Target, a type II toxin-antitoxin system RelE/ParE family toxin from Gammaproteobacteria: MPQAWTAVYHSDVFNDLQTIGKINAARVLKVIESSLIPDPLTGGVSAGPALPGCYLFKIDDYHILYQLDVNHAEVYVLAIRQETGLSGCGSQKAKTHREVGQ

Starting binder, a 122-residue nanobody (VHH): DVQLVESGGGLVQPGGSLRLSCAASGFTFSDYNMGWFRQAPGKEREFIGAITDSLRSTFYAVSEKGRFTISRDNSKNTLYLQMNSLRPEDTAVYYCAAAKDIGLDTEFYDYWGQGTLVTVSS

This is the structural model for those sequences.
Amino acid sequence: MPQAWTAVYHSDVFNDLQTIGKINAARVLKVIESSLIPDPLTGGVSAGPALPGCYLFKIDDYHILYQLDVNHAEVYVLAIRQETGLSGCGSQKAKTHREVGQ
Amino acid sequence: DVQLVESGGGLVQPGGSLRLSCAASGFTFSDYNMGWFRQAPGKEREFIGAITDSLRSTFYAVSEKGRFTISRDNSKNTLYLQMNSLRPEDTAVYYCAAAKDIGLDTEFYDYWGQGTLVTVSS
């Protein structure tokens, strides 16, 4: 069977979820689990050279910024932003994915 | 007739480890997202982390900084919290909770356990 991917959410995502509201947060999280996590290698696009190793996945007007740990089959979700034009500040704040002491 | 019962709390020295369990009954465990919260004396109940019913997503609060691991065993109707590198500020009553939707705030959670006390003291 193919290795099952899981997602781990960076703590800063909690603030992002509060900003977009409970109803939108619940919907976005369910789409992440149904659409991004099952096949994260093909689900998004590179976030560009300014954010090396990061990817973007679009859900309606929301962008999901994430990194991949292919060796452990983990999706590290770094930010969830509602975008209507320009990206604001809300870039990657942690150095990397989940800490090694897990 | 819904019950969530935490266990595994106790007194532990700084740097020690504990594994908390939460036994669930009276509902279909595999249909619910599960979370851990804690409440220190004089403070509000604080989100620790959560795991979805699919087991595909886990969330962790900043305060634990990678020291805690949430897991669940749907065949045993049990939620777990592995706590490592414990500190005095981790002293609190730890609660498990169940919800149809996952969220950070207590208002998302439909069912709550009675709590288990963890004391970290030298």
């Amino acid at each position: 069977m193919p290795q099952a991917w899981t997602a781990v959410y960076h703590s800063d995502v909690f603030n992002d979820l509060q900003t977009i509201g409970k109803i939108n947060a619940a919907r976005v999280l369910k789409v992440i689990e149904s659409s991004l996590i099952p096949d994260p290698l093909t689900g998004g696009v590179s976030a560009g050279p300014a954010l090396p190793g990061c990817y973007l996945f679009k859900i309606d007007d929301y962008h999901i910024l994430y990194q991949l740990d292919v060796n452990h089959a983990e999706v590290y979700v770094l930010a969830i932003r509602q975008e209507t034009g320009l990206s604001g500040c809300g870039s990657q704040k942690a150095k990397t994915h989940r800490e090694v002491g897990q | 007739d819904v019950q969530l019962v935490e266990s595994g709390g106790g007194l532990v020295q700084p740097g020690g480890s504990l594994r908390l369990s939460c036994a669930a009954s009276g509902f279909t465990f595999s249909d619910y997202n599960m979370g851990w919260f804690r409440q220190a004396p004089g403070k509000e109940r604080e989100f620790i982390g959560a795991i979805t019913d699919s087991l595909r997503s886990t969330f962790y609060a900043v305060s634990e900084k990678g020291r805690f691991t949430i897991s669940r065993d749907n065949s045993k109707n049990t939620l777990y919290l592995q706590m490592n590198s414990l500190r005095p500020e981790d002293t609190a009553v730890y609660y498990c909770a169940a919800a149809k939707d996952i969220g950070l705030d207590t208002e998302f959670y439909d069912y709550w356990g009675q709590g288990t006390l963890v004391t970290v003291s030298s």

The site combined a target strand, T6 to Y9, with a helical surface that included F14, L17, K22, L29 and E33. The binder's CDR2 paired with the strand and reached across to E33, while CDR3 lay against F14 and K22. Residues are numbered sequentially along each chain, not by an antibody scheme. Every structure and binding outcome came from computation rather than measurement. Each variant was made from the incumbent, the best design up to that point.

F59M replaced a CDR2 phenylalanine that rested against target Y9, F14 and L29. In predicted binding, the variant underperformed the starting design. It could not be placed reliably on the target, but a flexible methionine may have filled this hydrophobic pocket less well than a flat ring.

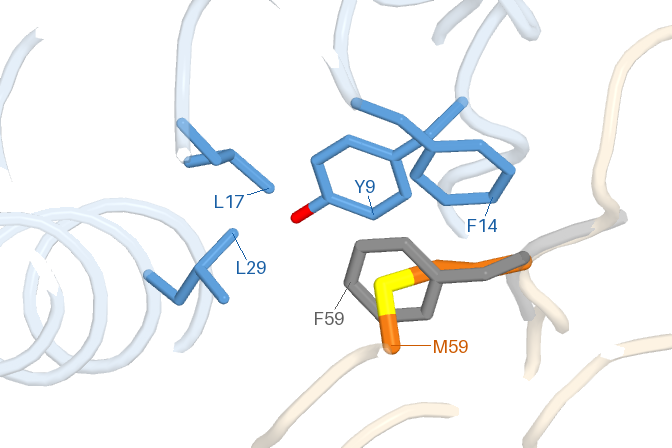
F59M laid onto the earlier pose, with the old side chain in gray, the new one in orange and target Y9, F14, L17 and L29 in blue. These views use one predicted model apiece and draw its polar contacts as dashes; the description keeps to bonds found in a majority of the models.

D105N removed the charge from a CDR3 residue that only grazed target Q18. Against the incumbent, predicted binding was about equivalent, and the mutation was not kept. N105 made no persistent contact, suggesting that the charge mattered little in this background.

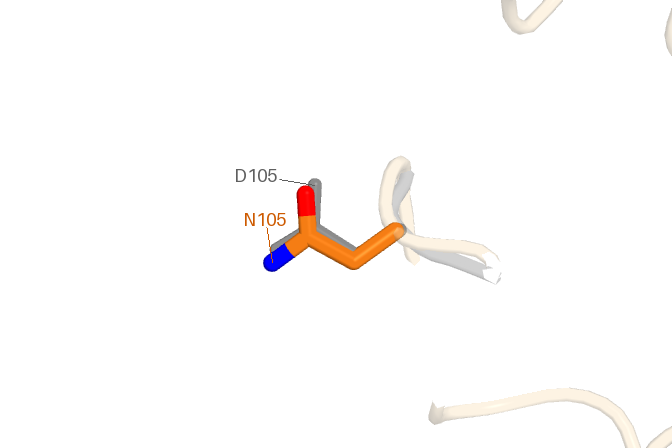
D105N, with the old binder laid onto the new pose and no target residue near enough to draw.

F59Y added a hydroxyl to the ring contacting target Y9, F14 and L29. The modelled interaction lost strength against the incumbent. No dependable pose emerged, though the cost of burying a polar group among hydrophobic side chains was a plausible cause.

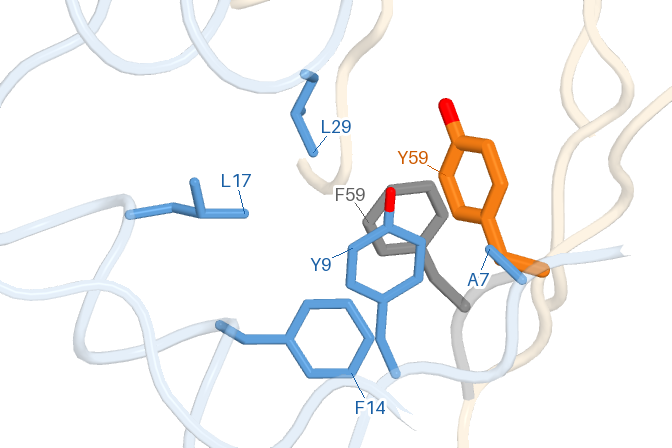
F59Y with target A7, Y9, F14, L17 and L29.

R56L/T58K changed two CDR2 residues along the target strand. The R56 backbone hydrogen-bonded to that of A7, and the T58 backbone to those of A7 and Y9; R56 also leaned on target I37. The variant was predicted to outperform the incumbent by a wide margin and replaced it. The backbone bonds persisted, and L56 lay against target E33 instead of I37. Leucine may have shielded the hydrogen bonds around E33, but the gain could not be assigned to either mutation alone.

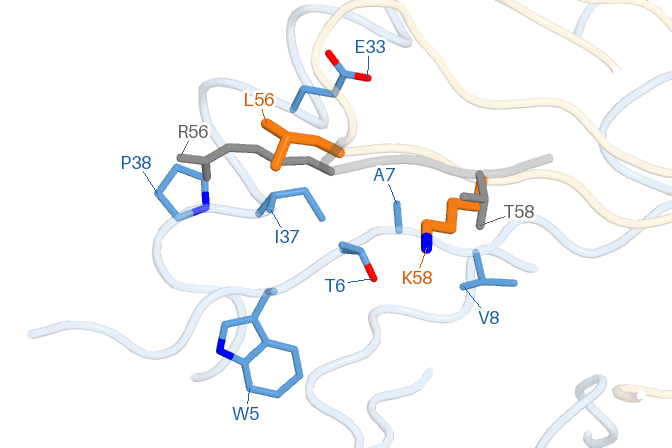
R56L/T58K with target T6, A7, V8, E33 and I37.

S57M replaced a CDR2 serine that sat against target Y9 and hydrogen-bonded to both Y9 and E33. Relative to the new incumbent, computed binding was far weaker. The pose was uncertain, but methionine lacks the hydroxyl for those bonds and was probably too large for the space.

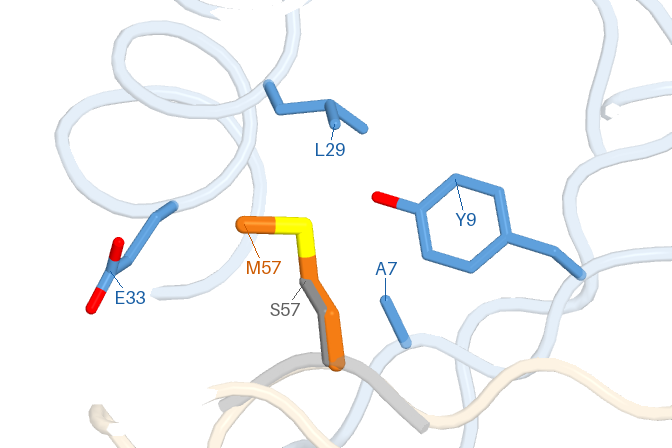
S57M with target A7, Y9, L29 and E33.

F59I put a branched aliphatic side chain in place of the ring touching target Y9, F14 and L29. The predicted interaction lost much of its strength, and no reliable placement was found. Hydrophobicity alone apparently could not substitute for the ring's shape.

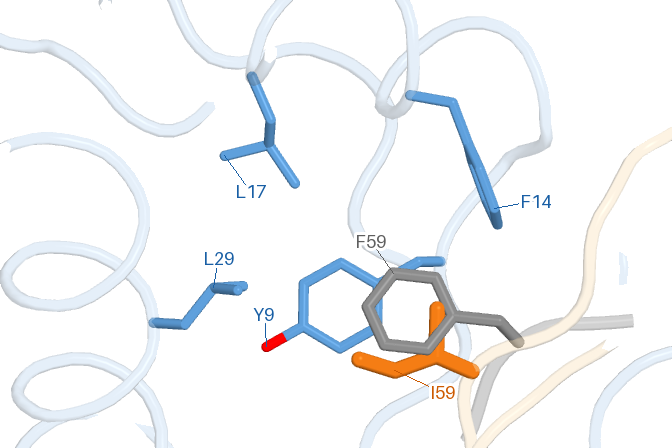
F59I with target Y9, F14, L17 and L29.

F59K introduced a positive charge at the same contact with target Y9, F14 and L29. In modelled binding, the variant fell far short of the incumbent. Its contacts could not be established, but the pocket likely offered little to compensate for burying an amine.

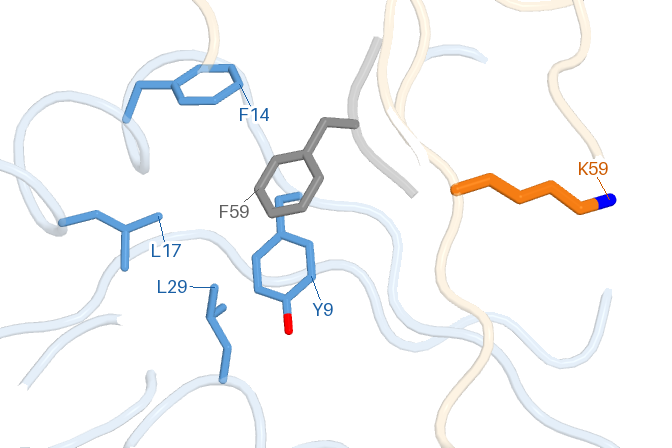
F59K laid onto the earlier pose, with target Y9, F14, L17 and L29.

L104F enlarged a CDR3 residue that touched target F14. Predicted binding was stronger, and the variant became the incumbent. F104 retained F14 and also reached target L17, although binder I102 lost its own contact with F14. The broader ring probably covered more of the hydrophobic helix face.

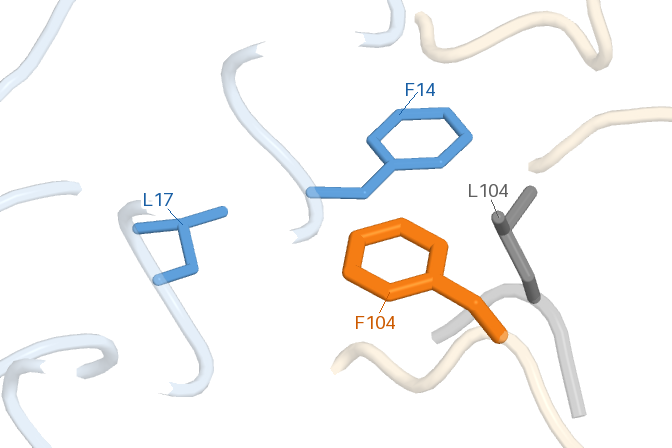
L104F with target F14 and L17.

F108Y added a hydroxyl to the CDR3 ring lying against target K22. The computed interaction roughly kept the strength of the incumbent, which was retained. Y108 met K22 in the same way, so the hydroxyl seemed to add nothing useful.

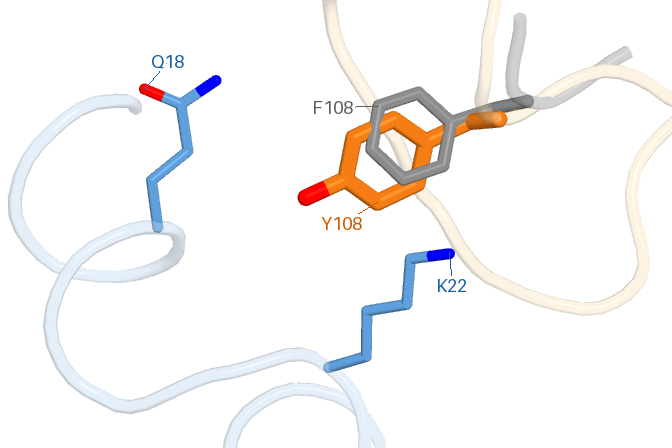
F108Y with target Q18 and K22.

S54T added a methyl group to a CDR2 serine hydrogen-bonded to target E33. The variant's predicted binding paralleled the incumbent's, and it was not carried forward. T54 preserved the bond and also pressed against E33, suggesting that the hydroxyl mattered more than the extra packing.

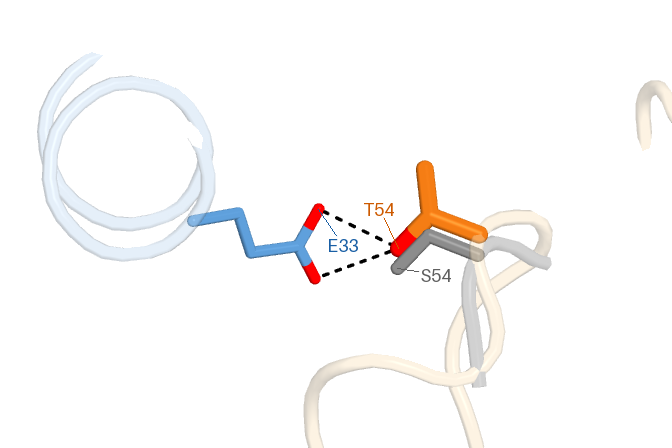
S54T with target E33.

T52S removed a methyl group from another CDR2 hydrogen-bond partner of target E33. Against the incumbent, modelled binding was weaker. S52 still made the bond, so the contacts did not explain the loss; threonine's branch may have helped to orient the hydroxyl or support the loop.

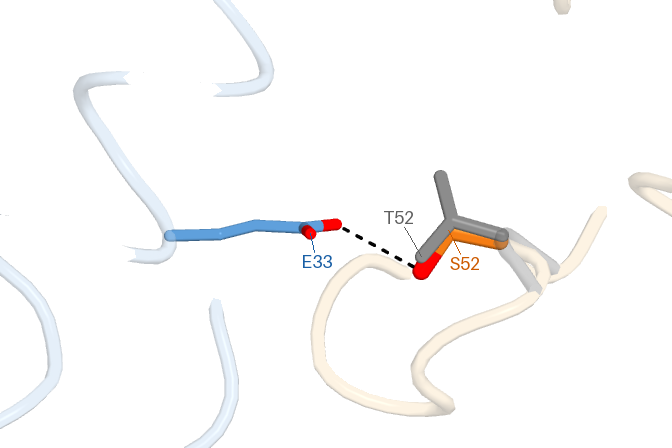
T52S with target E33.

F59V shortened the side chain that met target Y9, F14 and L29. The predicted interaction weakened sharply, and the binder had no well-defined position. Valine was probably too small to span the pocket.

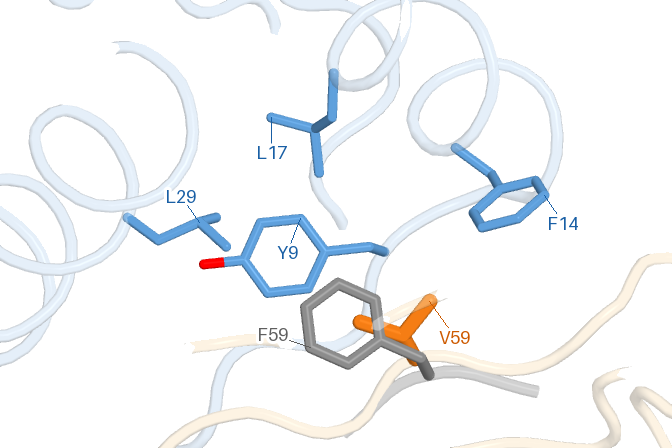
F59V with target Y9, F14, L17 and L29.

F59W placed a larger aromatic group where phenylalanine contacted target Y9, F14 and L29. The variant greatly underperformed the incumbent in computed binding. W59 touched the same residues, but binder F104 lost its contact with target L17. The bulkier indole may have disturbed the neighboring CDR3 packing.

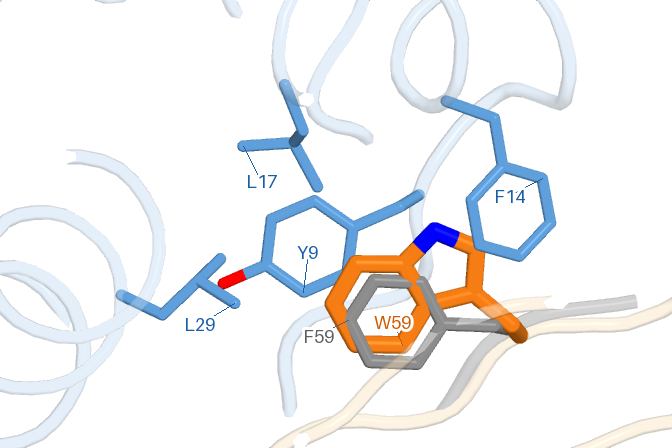
F59W with target Y9, F14, L17 and L29.

S54R exchanged a serine hydrogen-bonded to target E33 for a long, positively charged residue. Predicted binding was far weaker than the incumbent's, with no trustworthy pose. Despite its complementary charge, arginine probably could not fit where serine and threonine had each offered a hydroxyl at close range.

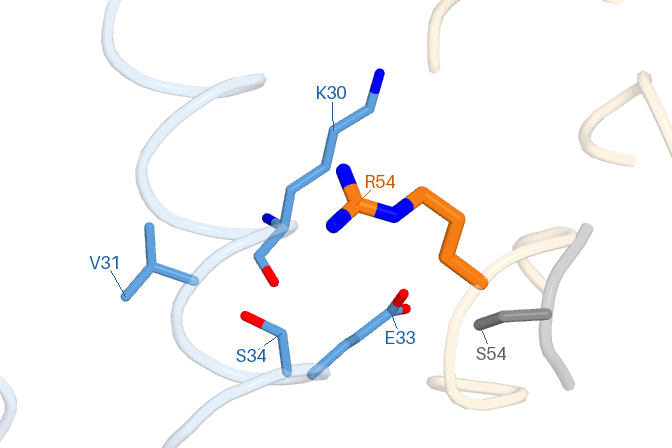
S54R laid onto the earlier pose, with target K30, V31, E33 and S34.

F108D replaced the ring against target K22 with a short acidic side chain. The modelled interaction gained strength, and the variant became the incumbent. D108 formed a salt bridge with K22, and binder D105 gained a hydrogen bond to target Q18. Pairing with the lysine's charge appeared to suit this site better than laying either aromatic ring beside it.

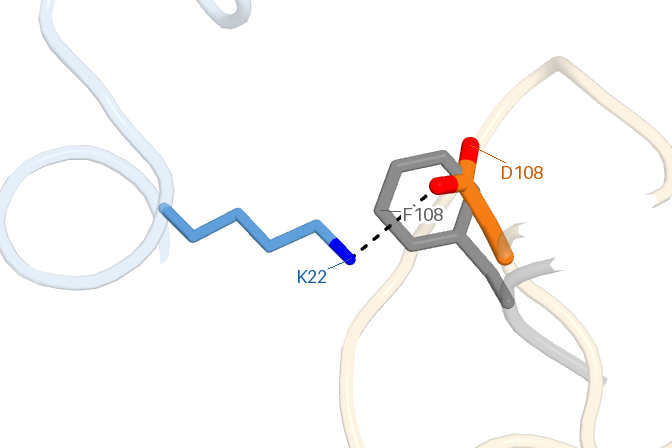
F108D with target K22.

L55A trimmed a CDR2 leucine that made only glancing contact with target T6. The variant outperformed the incumbent in predicted binding and took its place. A55 remained marginal to T6, but binder F59 gained contact with target L17, and binder I102 with target L29. The benefit was likely indirect, with the smaller residue perhaps letting the loops settle closer to the helices.

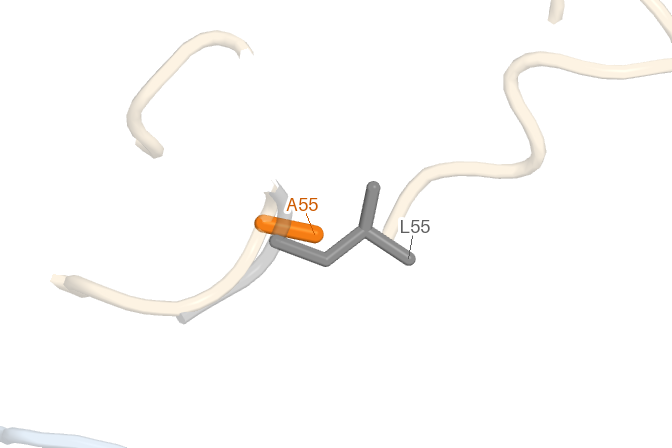
L55A, with no target residue near enough to draw.

K58L changed the CDR2 residue whose backbone bonded to target A7 and Y9. Computed binding was about equivalent to the incumbent's, so lysine stayed. L58 kept the backbone bonds and added contacts with target T6 and V8. This position seemed to contribute mainly through its backbone.

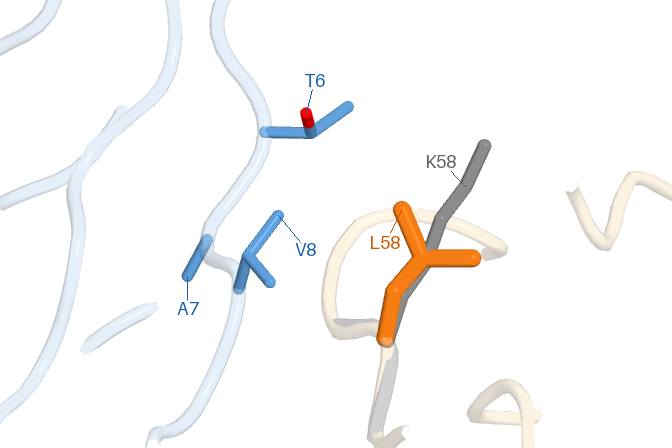
K58L with target T6, A7 and V8.

F59P/F104P replaced two binder rings: F59, by then touching target Y9, F14, L17 and L29, and F104, touching F14 and L17. The predicted interaction lost a great deal of strength, and the complex could not be modelled with confidence. Lost aromatic packing and proline's backbone constraints could both have contributed, and the effects of the two mutations were not separable.

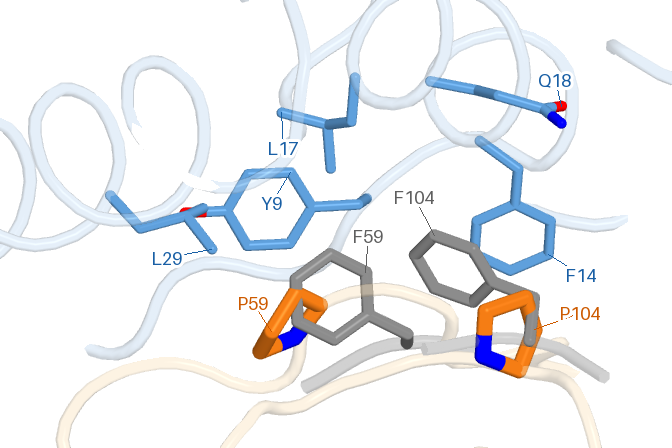
F59P/F104P with target Y9, F14, L17, Q18 and L29.

F59R put a flat but charged group in place of the ring among target Y9, F14, L17 and L29. The variant's modelled binding fell far below the incumbent's. R59 kept Y9 and F14 but lost both leucines. New contacts from binder V62 to target S11, and from binder F104 to target Q18 and K22, suggested that the binder had shifted to avoid burying the charge.

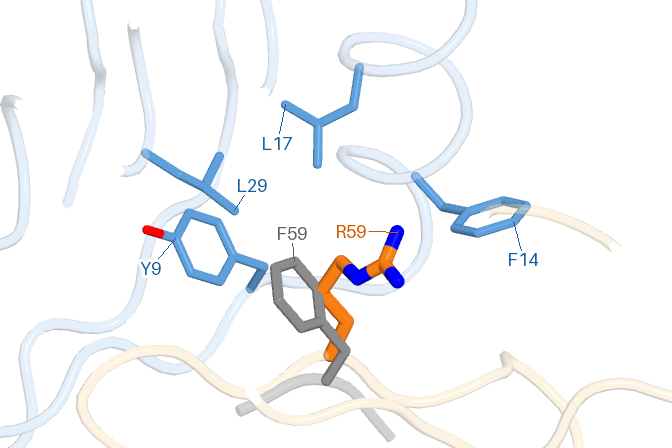
F59R with target Y9, F14, L17 and L29.

The best design overall carried L55A/R56L/T58K/L104F/F108D. It had a confidently modelled interface and was predicted to bind far more strongly than the start.

Final sequence: DVQLVESGGGLVQPGGSLRLSCAASGFTFSDYNMGWFRQAPGKEREFIGAITDSALSKFYAVSEKGRFTISRDNSKNTLYLQMNSLRPEDTAVYYCAAAKDIGFDTEDYDYWGQGTLVTVSS

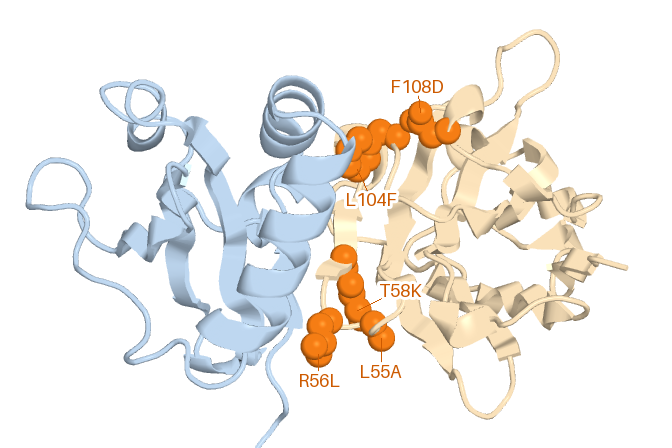
The final complex, with the target in pale blue, the binder in pale orange and the side chains that differ from the start as orange spheres.

The predictions favored a binder that paired its CDR2 backbone, at positions 56 and 58, with target A7 and Y9 and filled the adjoining hydrophobic pocket with F59. L56 and K58 were favored as a pair, although leucine served about as well at 58. Phenylalanine at 104 extended the hydrophobic contact over target F14 and L17, while binder F47, Y60 and I102 lay against target F14, V8 and L29, respectively. Alanine was preferred to leucine at 55, where there was little direct contact.

Around this core, the predictions favored small hydroxyl-bearing residues facing target E33: threonine at 52, serine or threonine at 54, and serine at 57. They also favored aspartate at 108 opposite target K22. Binder D53 formed a salt bridge with target K30 but lay near the like charge of E33, and it was never varied. The changes to avoid were long side chains at 54 or 57 and every tested replacement of F59, whether smaller, larger, more polar or charged.